# Nanobody substitutions at the interface with a UPF0033 domain

Target, a UPF0033 domain-containing protein from Rhodospirillales: MTIEKKHFLDITADVCPMTFVKTRLLIEKMSSGENAEIRLVGAEPIENVPASVRELGHTVLKIEPEEQDSKSGDNIVHLLTIHKN

Starting nanobody: QVQLQESGGGSVQAGGSLRLSCVASGSISSIFITDWYRQAPGKQRELVAGIYPGGVTLYGDFVKGRFTISRDNAKNTVYLQMDSLKPEDTAVYYCAAFGRGRGGRLRLYWGHGTQVTVSS

Here is the predicted structure of the unmutated complex.
């Protein structure tokens, strides 16, 4: 019943390496057992940010489109949910 | 494929210094983020330091000014100067790098680790 502390990061305006920098800073501030949601966009962050989380020993719970929206052109914002182990 | 090789680990007394090196080799077209991590027995792997484009550096809170990360791009080498070492710094230290592999795809690479042991 306890609501886990939830962190939020929006990196949709960032490009590599800032996507990576901000994600690592977020993880460093989390405690074991906490979750975070990360908004990201673009094929590169969508592939590489979750991969980096896994390589650091943490869990990717899900990654899914936030919504389908034609104003985004060919880019779809995704929500990545991670769990710090 | 990118290969990372750490060196410079070893045993020292508390208060001593070590300089770790991480040399990148192989099919590197660009490596631009390099981190040092450490893992002590029974503990989670934790970020020690990172160096990013533009000279941005990041240090774990436990570092408290004792370590310095630097880069020599001509040698594809990142250094971690560790001063004022404490027994709590005893761990395997890993180099990790983010770069573009063959085909331009971003990849995360890990070294095999180097042991650092600090005696009281």
């Amino acid at each position: 019943m306890t609501i886990e502390k939830k962190h939020f990061l929006d990196i949709t305006a960032d490009v590599c390496p800032m996507t990576f920098v901000k994600t690592r800073l977020l993880i460093e501030k989390m405690s074991s057992g906490e979750n975070a949601e990360i908004r990201l966009v673009g094929a590169e962050p969508i592939e590489n940010v979750p991969a980096s989380v896994r390589e650091l020993g943490h869990t990717v719970l899900k990654i899914e489109p936030e919504e389908q929206d034609s104003k985004s052109g060919d880019n779809i914002v995704h929500l990545l949910t991670i769990h710090k182990n | 494929q990118v290969q990372l090789q750490e060196s410079g680990g070893g045993s020292v007394q508390a208060g001593g210094s070590l300089r770790l090196s991480c040399v990148a080799s192989g099919s590197i077209s660009s490596i631009f983020i390099t981190d040092w991590y450490r893992q002590a027995p029974g503990k989670q792997r934790e970020l020690v330091a990172g160096i990013y484009p533009g000279g941005v550096t990041l240090y774990g809170d436990f570092v408290k000014g004792r370590f310095t990360i630097s880069r020599d791009n001509a040698k594809n080498t990142v250094y971690l100067q560790m001063d004022s070492l404490k027994p709590e710094d005893t761990a395997v230290y890993y180099c990790a790098a983010f770069g573009r592999g063959r085909g331009g795809r971003l990849r995360l690479y890990w070294g095999h680790g180097t042991q650092v042991t600090v005696s009281s």

The site is largely helical. On the target, loop residue Cys16 leads into a mostly hydrophobic stretch with Pro17, Phe20, Val21, Arg24 and Leu25, while a more acidic stretch runs from Glu44 to Leu56. The starting binder contacts both, and its Asp35 forms a salt bridge with target Arg24.

All structures and binding changes are computed predictions, not laboratory measurements. Numbering is sequential along each chain and follows no antibody scheme. Substitutions are always in the binder, and each variant is built on and compared with the reference, the best design up to that point.

Variant 1. With Tyr52→Gln, Arg100→Tyr and Leu108→Met, predicted binding stays about level, and the starting design remains the reference. Gln52 keeps the contact with target Val21. Tyr100 trades a salt bridge with target Glu44 for packing against Cys16, while Met108 reaches target Leu56 as well as Glu55. Gains and losses may cancel.

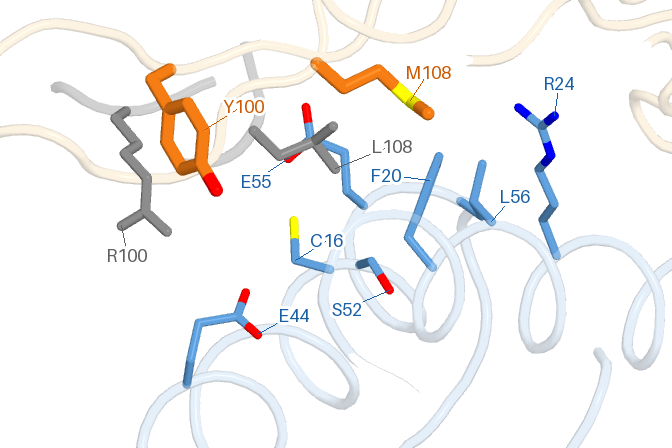
Leu108→Met and Arg100→Tyr, with old side chains gray, new ones orange and target residues, including Cys16, Glu44, Glu55 and Leu56, blue. Only one of the repeated predictions is pictured each time, with dashes for its possible hydrogen bonds; a bond that most other predictions lack is treated as absent in the text.

Variant 2. Following Leu58→Thr, Phe98→Leu, Arg105→Ile and Leu108→Thr, the binder is predicted to bind less tightly. In the reference, these positions meet target Leu25, Phe20, Glu47 and Glu55, respectively. The variant cannot be placed reliably, so reduced packing and a missing salt bridge are only possible explanations.

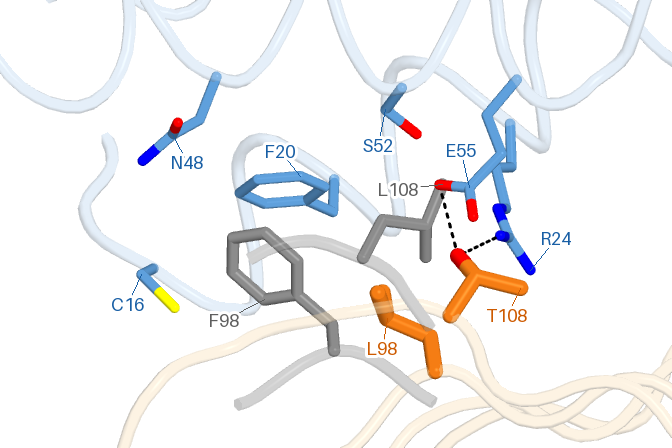
Phe98→Leu and Leu108→Thr near target Phe20, Ser52 and Glu55.

Variant 3. The Tyr52→Lys, Phe98→Val and Leu106→Ile variant looks like a worse binder in the prediction, and its position on the target is uncertain. It removes aromatic rings that lay against target Val21 and Phe20 and reshapes a side chain touching target Cys16, Glu44 and Asn48. Any of these changes could contribute.

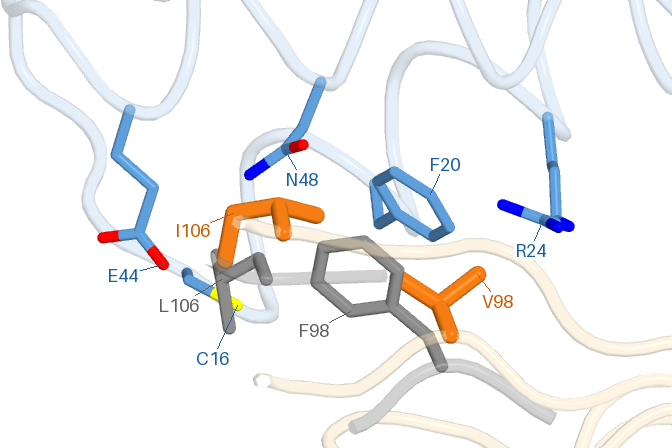
Leu106→Ile and Phe98→Val, overlaid on the earlier pose, near target Cys16, Phe20 and Asn48.

Variant 4. When Ile33→Tyr is made alone, predicted binding rises sharply, and this variant becomes the reference. Isoleucine lay against target Pro17 and Phe20, whereas tyrosine meets Val21 and Arg24 in a shifted pose. Binder Leu47 gains target Glu28, binder Tyr52 gains target Leu25, and binder Pro53 moves from target Pro17 to Val21, although binder Tyr37 leaves target Leu56. The larger ring in CDR1 appears to seat the whole binder more favorably.

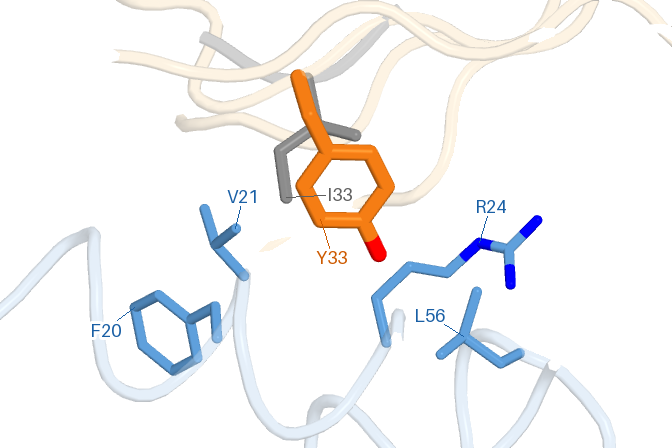
Ile33→Tyr near target Phe20, Val21 and Arg24, with the earlier binder overlaid on the variant's pose.

Variant 5. Following Tyr52→His, Pro53→Thr and Leu108→Met, the binder is expected to bind much more tightly, and all three are carried forward. His52 keeps target Val21, exchanges Leu25 for Pro17 and hydrogen-bonds to Arg24. Thr53 gives up target Val21, and Met108 repeats leucine's contacts.

The pose shifts again: binder Tyr33 hydrogen-bonds to target Ser52, binder Phe98 reaches target Ala51, and binder Arg100 pairs with target Glu47. Some contacts lapse, including the bond from binder Tyr37 to target Arg24. The new polar contacts plausibly outweigh the losses, but no single substitution can be credited.

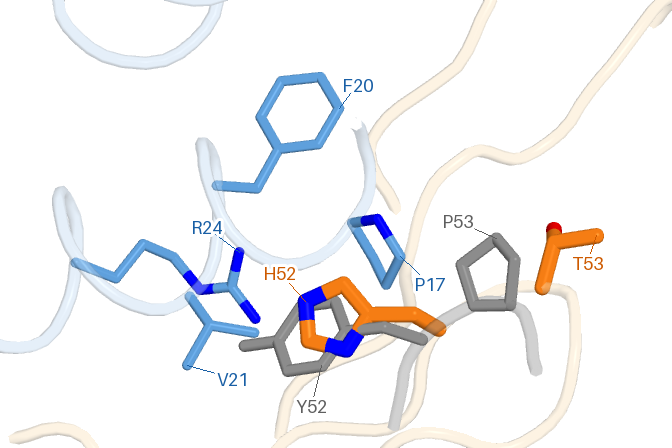
Tyr52→His and Pro53→Thr near target Pro17, Val21 and Arg24, with the earlier binder overlaid on the variant's pose.

Variant 6. The Phe98→Gly variant is modelled as a far worse binder, with no dependable pose. In the reference, this CDR3 ring bridges both stretches of the site, touching target Phe20, Ala51, Ser52 and Glu55. Glycine probably leaves a gap there and may also loosen the loop.

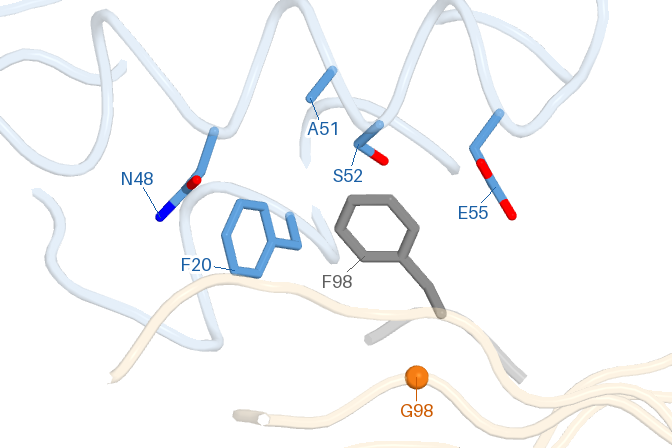
Phe98→Gly near target Phe20, Ala51, Ser52 and Glu55.

Variant 7. With Tyr33→Glu, Leu58→Tyr and Arg107→Asn, predicted binding drops steeply, and the new contacts cannot be assigned. Glutamate removes the ring that lay against target Phe20 and Arg24 and hydrogen-bonded to Ser52, a likely cost. The changes at binder Leu58, which touched target Val21, and binder Arg107, which only grazed target Glu55, may add to it.

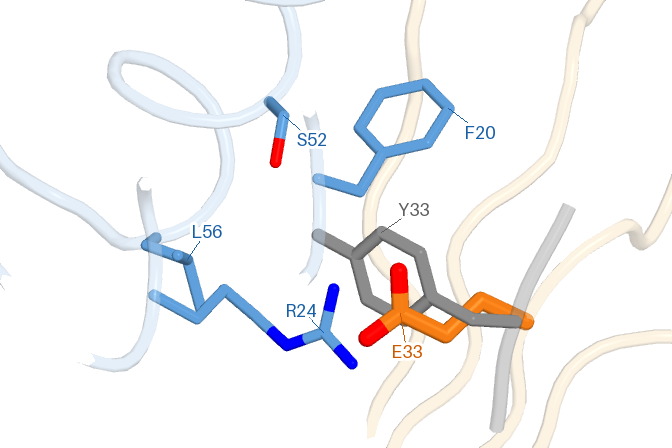
Tyr33→Glu, overlaid on the earlier pose, near target Phe20, Arg24 and Ser52.

Variant 8. Following Phe32→Met, Tyr33→Met, His52→Val and Val56→Trp, the binder is predicted to bind far less tightly. Positions 32 and 33 both lose target Phe20, and the hydrogen bonds from binder Tyr33 and His52 disappear. Binder Phe98 also loses packing, and binder Arg100 its salt bridge. The contacts of Trp56 with target Met18 and Val21 apparently do not compensate.

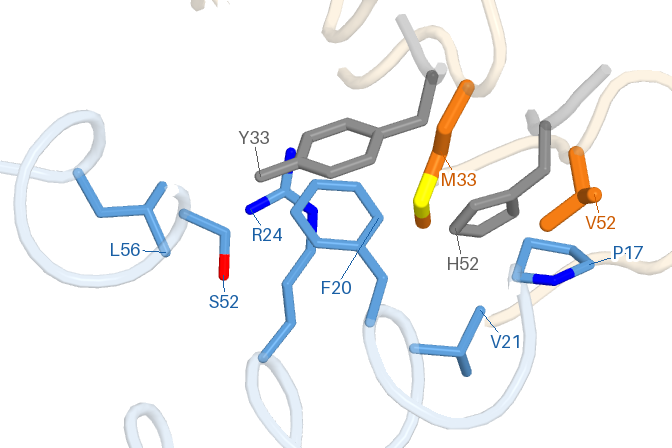
Tyr33→Met and His52→Val near target Pro17, Phe20, Val21 and Arg24.

Variant 9. The Tyr33→Asp, Asp35→Pro and Tyr59→Arg variant looks far weaker in the computation, which yields no trustworthy placement. Besides losing the ring at 33, it lacks the carboxylate at 35 that paired with target Arg24, and proline may distort the strand. Binder Tyr59 had only brushed target Leu25.

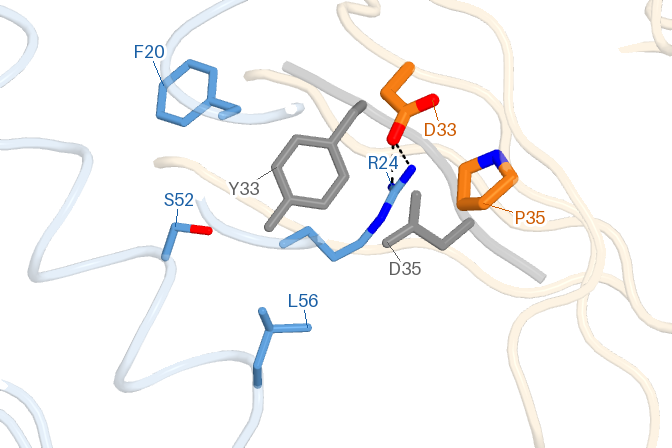
Tyr33→Asp and Asp35→Pro near target Phe20, Arg24 and Ser52.

Variant 10. If Phe32→Tyr, Arg100→Ala and Arg107→Gly are made, predicted binding goes down. Tyr32 keeps target Phe20 and adds Cys16 and a hydrogen bond to Asn48, while position 107 stays marginal. Ala100, however, loses the salt bridge to target Glu47. Removing positive charge beside an acidic surface may cost more than the added contacts return.

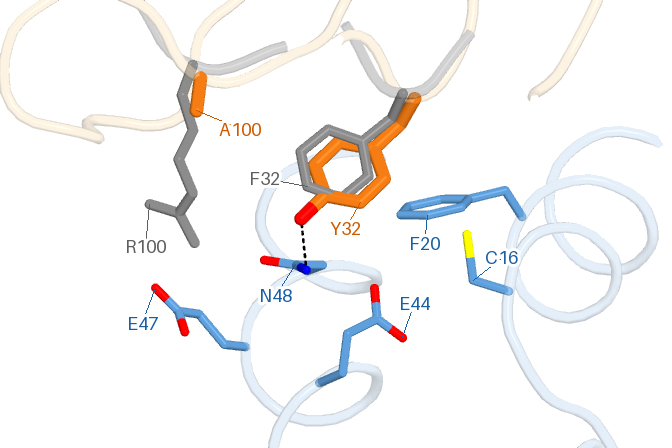
Phe32→Tyr and Arg100→Ala near target Cys16, Phe20, Glu47 and Asn48.

Variant 11. Following Gly103→Ser, the binder is expected to bind about as tightly as the reference, which is retained. Neither residue at this CDR3 position makes a lasting target contact, consistent with the neutral result.

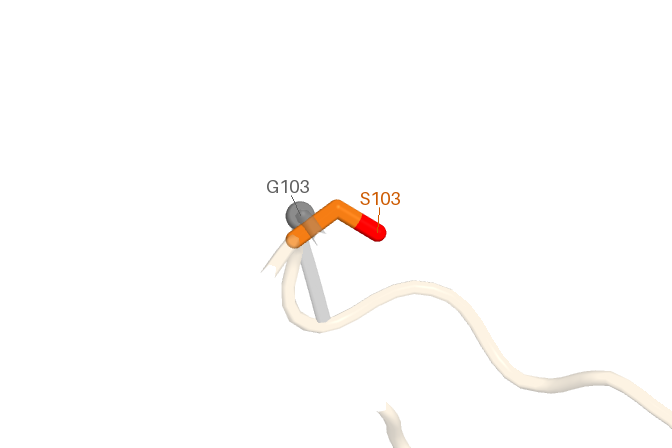
Gly103→Ser, with no target residue close enough to draw.

Variant 12. The Ser30→Lys, Thr34→Glu, Leu58→Met and Gly103→Ser variant is modelled as a better binder and becomes the reference. Of these positions, only 58 steadily touches the target, moving from its Val21 to Arg24 and Leu25. Binder Tyr33, Thr53 and Leu106 add packing against target Ser52, Pro17 and Glu47, respectively. Flexible methionine may follow the helix surface better, though indirect effects of the other substitutions are not excluded.

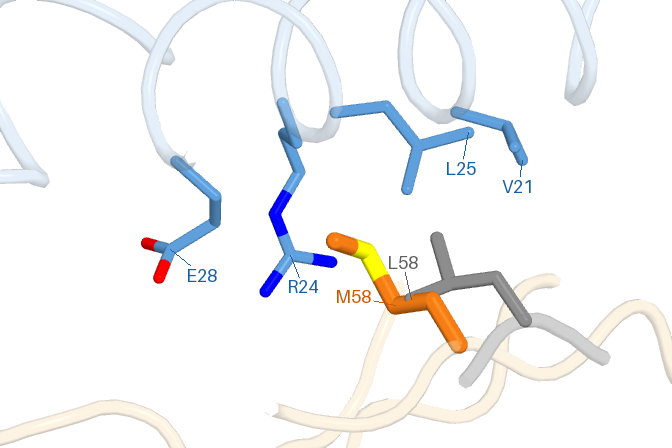
Leu58→Met near target Val21, Arg24, Leu25 and Glu28.

Variant 13. With Thr53→Ile, predicted binding stays essentially put, and the reference keeps threonine. Both branched side chains rest against target Pro17, suggesting that this contact does not need the hydroxyl group.

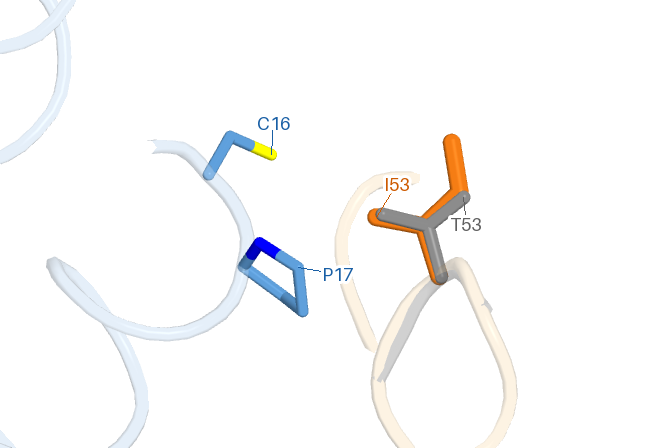
Thr53→Ile near target Cys16 and Pro17.

Variant 14. Following Phe98→Ser, the binder is predicted to bind much less tightly and cannot be positioned with confidence. A small polar side chain is unlikely to fill the space among target Phe20, Ala51, Ser52 and Glu55. As with glycine, the single substitution points to a need for the ring's hydrophobic bulk.

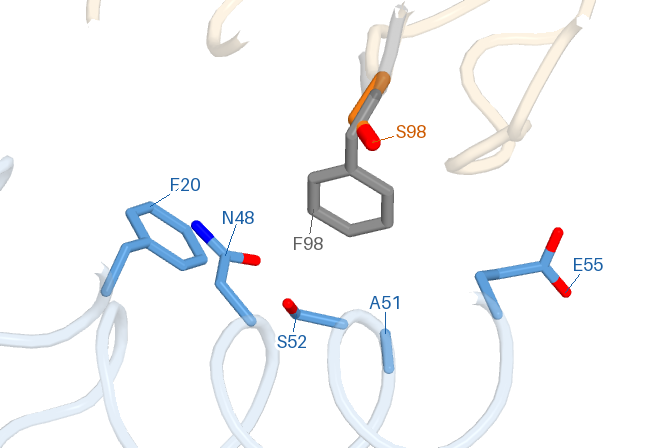
Phe98→Ser, overlaid on the earlier pose, near target Phe20, Ala51, Ser52 and Glu55.

Variant 15. The Phe32→Met, Tyr33→Trp and Asp35→Asn variant looks like a far worse binder in the prediction, and its pose is unresolved. Methionine replaces a ring that lay against target Cys16 and Phe20. Tryptophan lacks the hydroxyl suited to bonding with target Ser52, and neutral asparagine cannot form a salt bridge with target Arg24. Each could contribute.

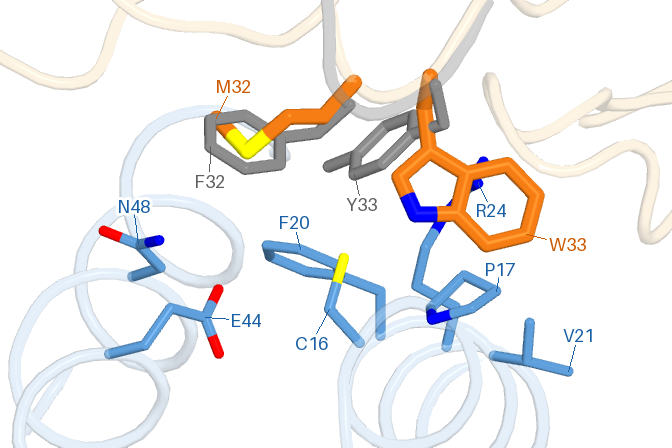
Tyr33→Trp and Phe32→Met, overlaid on the earlier pose, near target Cys16, Phe20 and Arg24.

Variant 16. When Phe32→Tyr, Tyr33→Met, Arg100→Lys and Leu106→Trp are combined, computed binding falls sharply. Met33 only grazes target Phe20, and Lys100, despite its charge, scarcely reaches target Glu47. Tyr32 loses target Phe20, while Trp106 gains a hydrogen bond to target Asn48. The pose shifts and binder His52 loses target Val21 and Arg24, so the disruption appears to spread into CDR2.

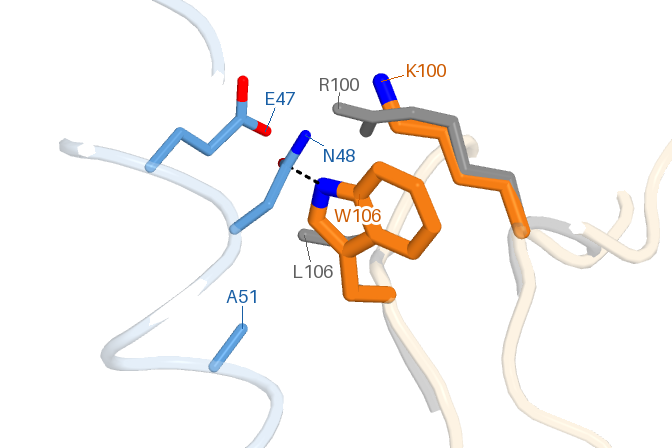
Leu106→Trp and Arg100→Lys near target Glu47, Asn48 and Ala51.

Variant 17. Following Thr53→Pro, Met58→Tyr and Met108→Leu, the binder is expected to bind far less tightly. Pro53 loses target Pro17, Tyr58 exchanges target Leu25 for Val21 and hydrogen-bonds to Arg24, and Leu108 keeps methionine's contacts. Elsewhere there are both gains and losses. The contacts do not readily explain so large a drop.

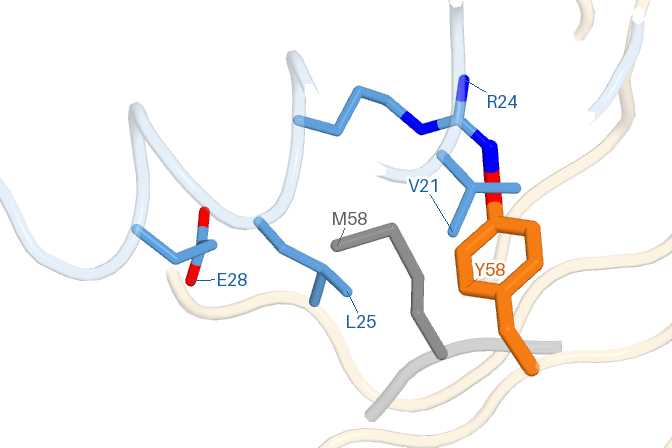
Met58→Tyr near target Val21, Arg24, Leu25 and Glu28.

Variant 18. The Thr53→Val, Met58→Gly and Phe98→Tyr variant is modelled as much weaker, without a reliable pose. Glycine removes the side chain that met target Arg24 and Leu25, and a hydroxyl at 98 may crowd a closely packed spot. Valine at 53 seems a less likely cause, since isoleucine is tolerated there.

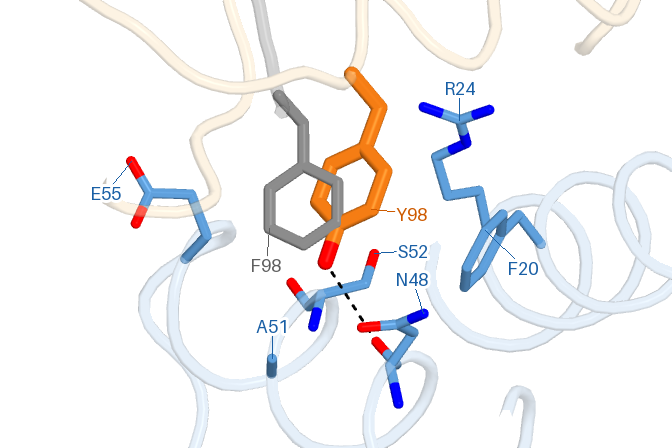
Phe98→Tyr near target Phe20, Ala51, Ser52 and Glu55.

Variant 19. With Phe32→Asn, His52→Tyr, Thr53→Asn and Leu106→Ser, predicted binding declines greatly, and the placement is uncertain. Small polar residues replace hydrophobic ones that covered target Cys16 and Phe20 (from 32) and target Glu47, Asn48 and Ala51 (from 106), which probably costs packing. Tyrosine at 52 may also forfeit histidine's hydrogen bond to target Arg24.

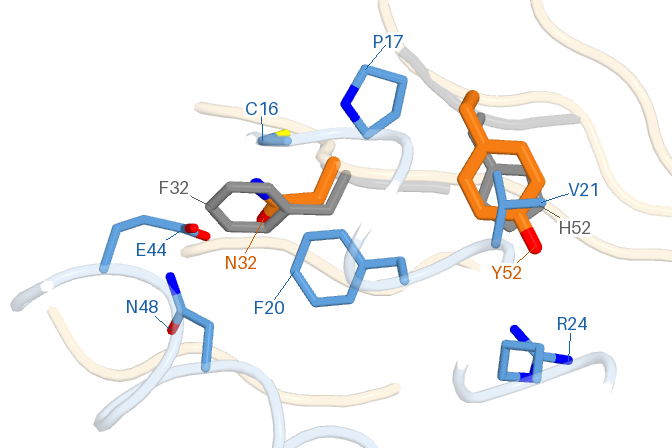
His52→Tyr and Phe32→Asn near target Cys16, Pro17, Phe20, Val21 and Arg24.

The best design overall is variant 12, which has a confidently modelled interface and is predicted to bind far better than the start. It carries Ser30→Lys, Ile33→Tyr, Thr34→Glu, Tyr52→His, Pro53→Thr, Leu58→Met, Gly103→Ser and Leu108→Met.

Final nanobody: QVQLQESGGGSVQAGGSLRLSCVASGSISKIFYEDWYRQAPGKQRELVAGIHTGGVTMYGDFVKGRFTISRDNAKNTVYLQMDSLKPEDTAVYYCAAFGRGRSGRLRMYWGHGTQVTVSS

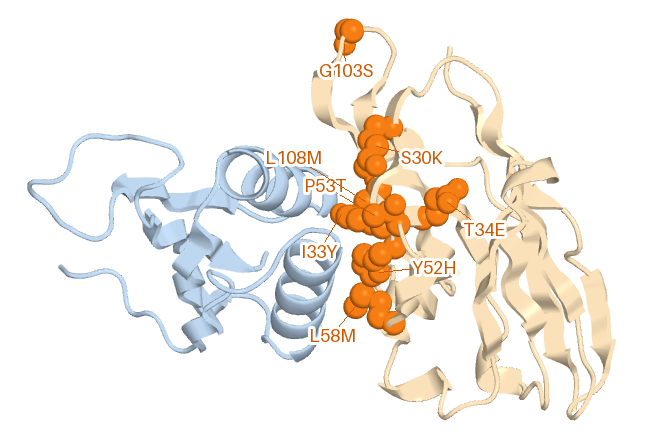
The final complex, with the target pale blue, the binder pale orange and side chains that differ from the start as orange spheres.

For this target, the predictions favor an aromatic cluster around its Phe20, formed by binder Phe32, Tyr33 and Phe98. Single substitutions support tyrosine at 33, which also hydrogen-bonds to target Ser52, and phenylalanine at 98, which spans both stretches of the site. On the weaker evidence of combined substitutions, they favor Asp35 and His52 as polar partners for target Arg24, and arginine at 100 facing target Glu47. Aliphatic side chains complete the rim: binder Met58 against target Arg24 and Leu25, binder Leu106 against target Asn48 and Ala51, and binder Met108 against target Glu55 and Leu56.

Binder position 53 accepts threonine or isoleucine, and 103 glycine or serine. The predictions most clearly disfavor a small residue at 98. They also disfavor combinations that replace Tyr33, remove the charge at 35 or 100, or put glycine or tyrosine at 58.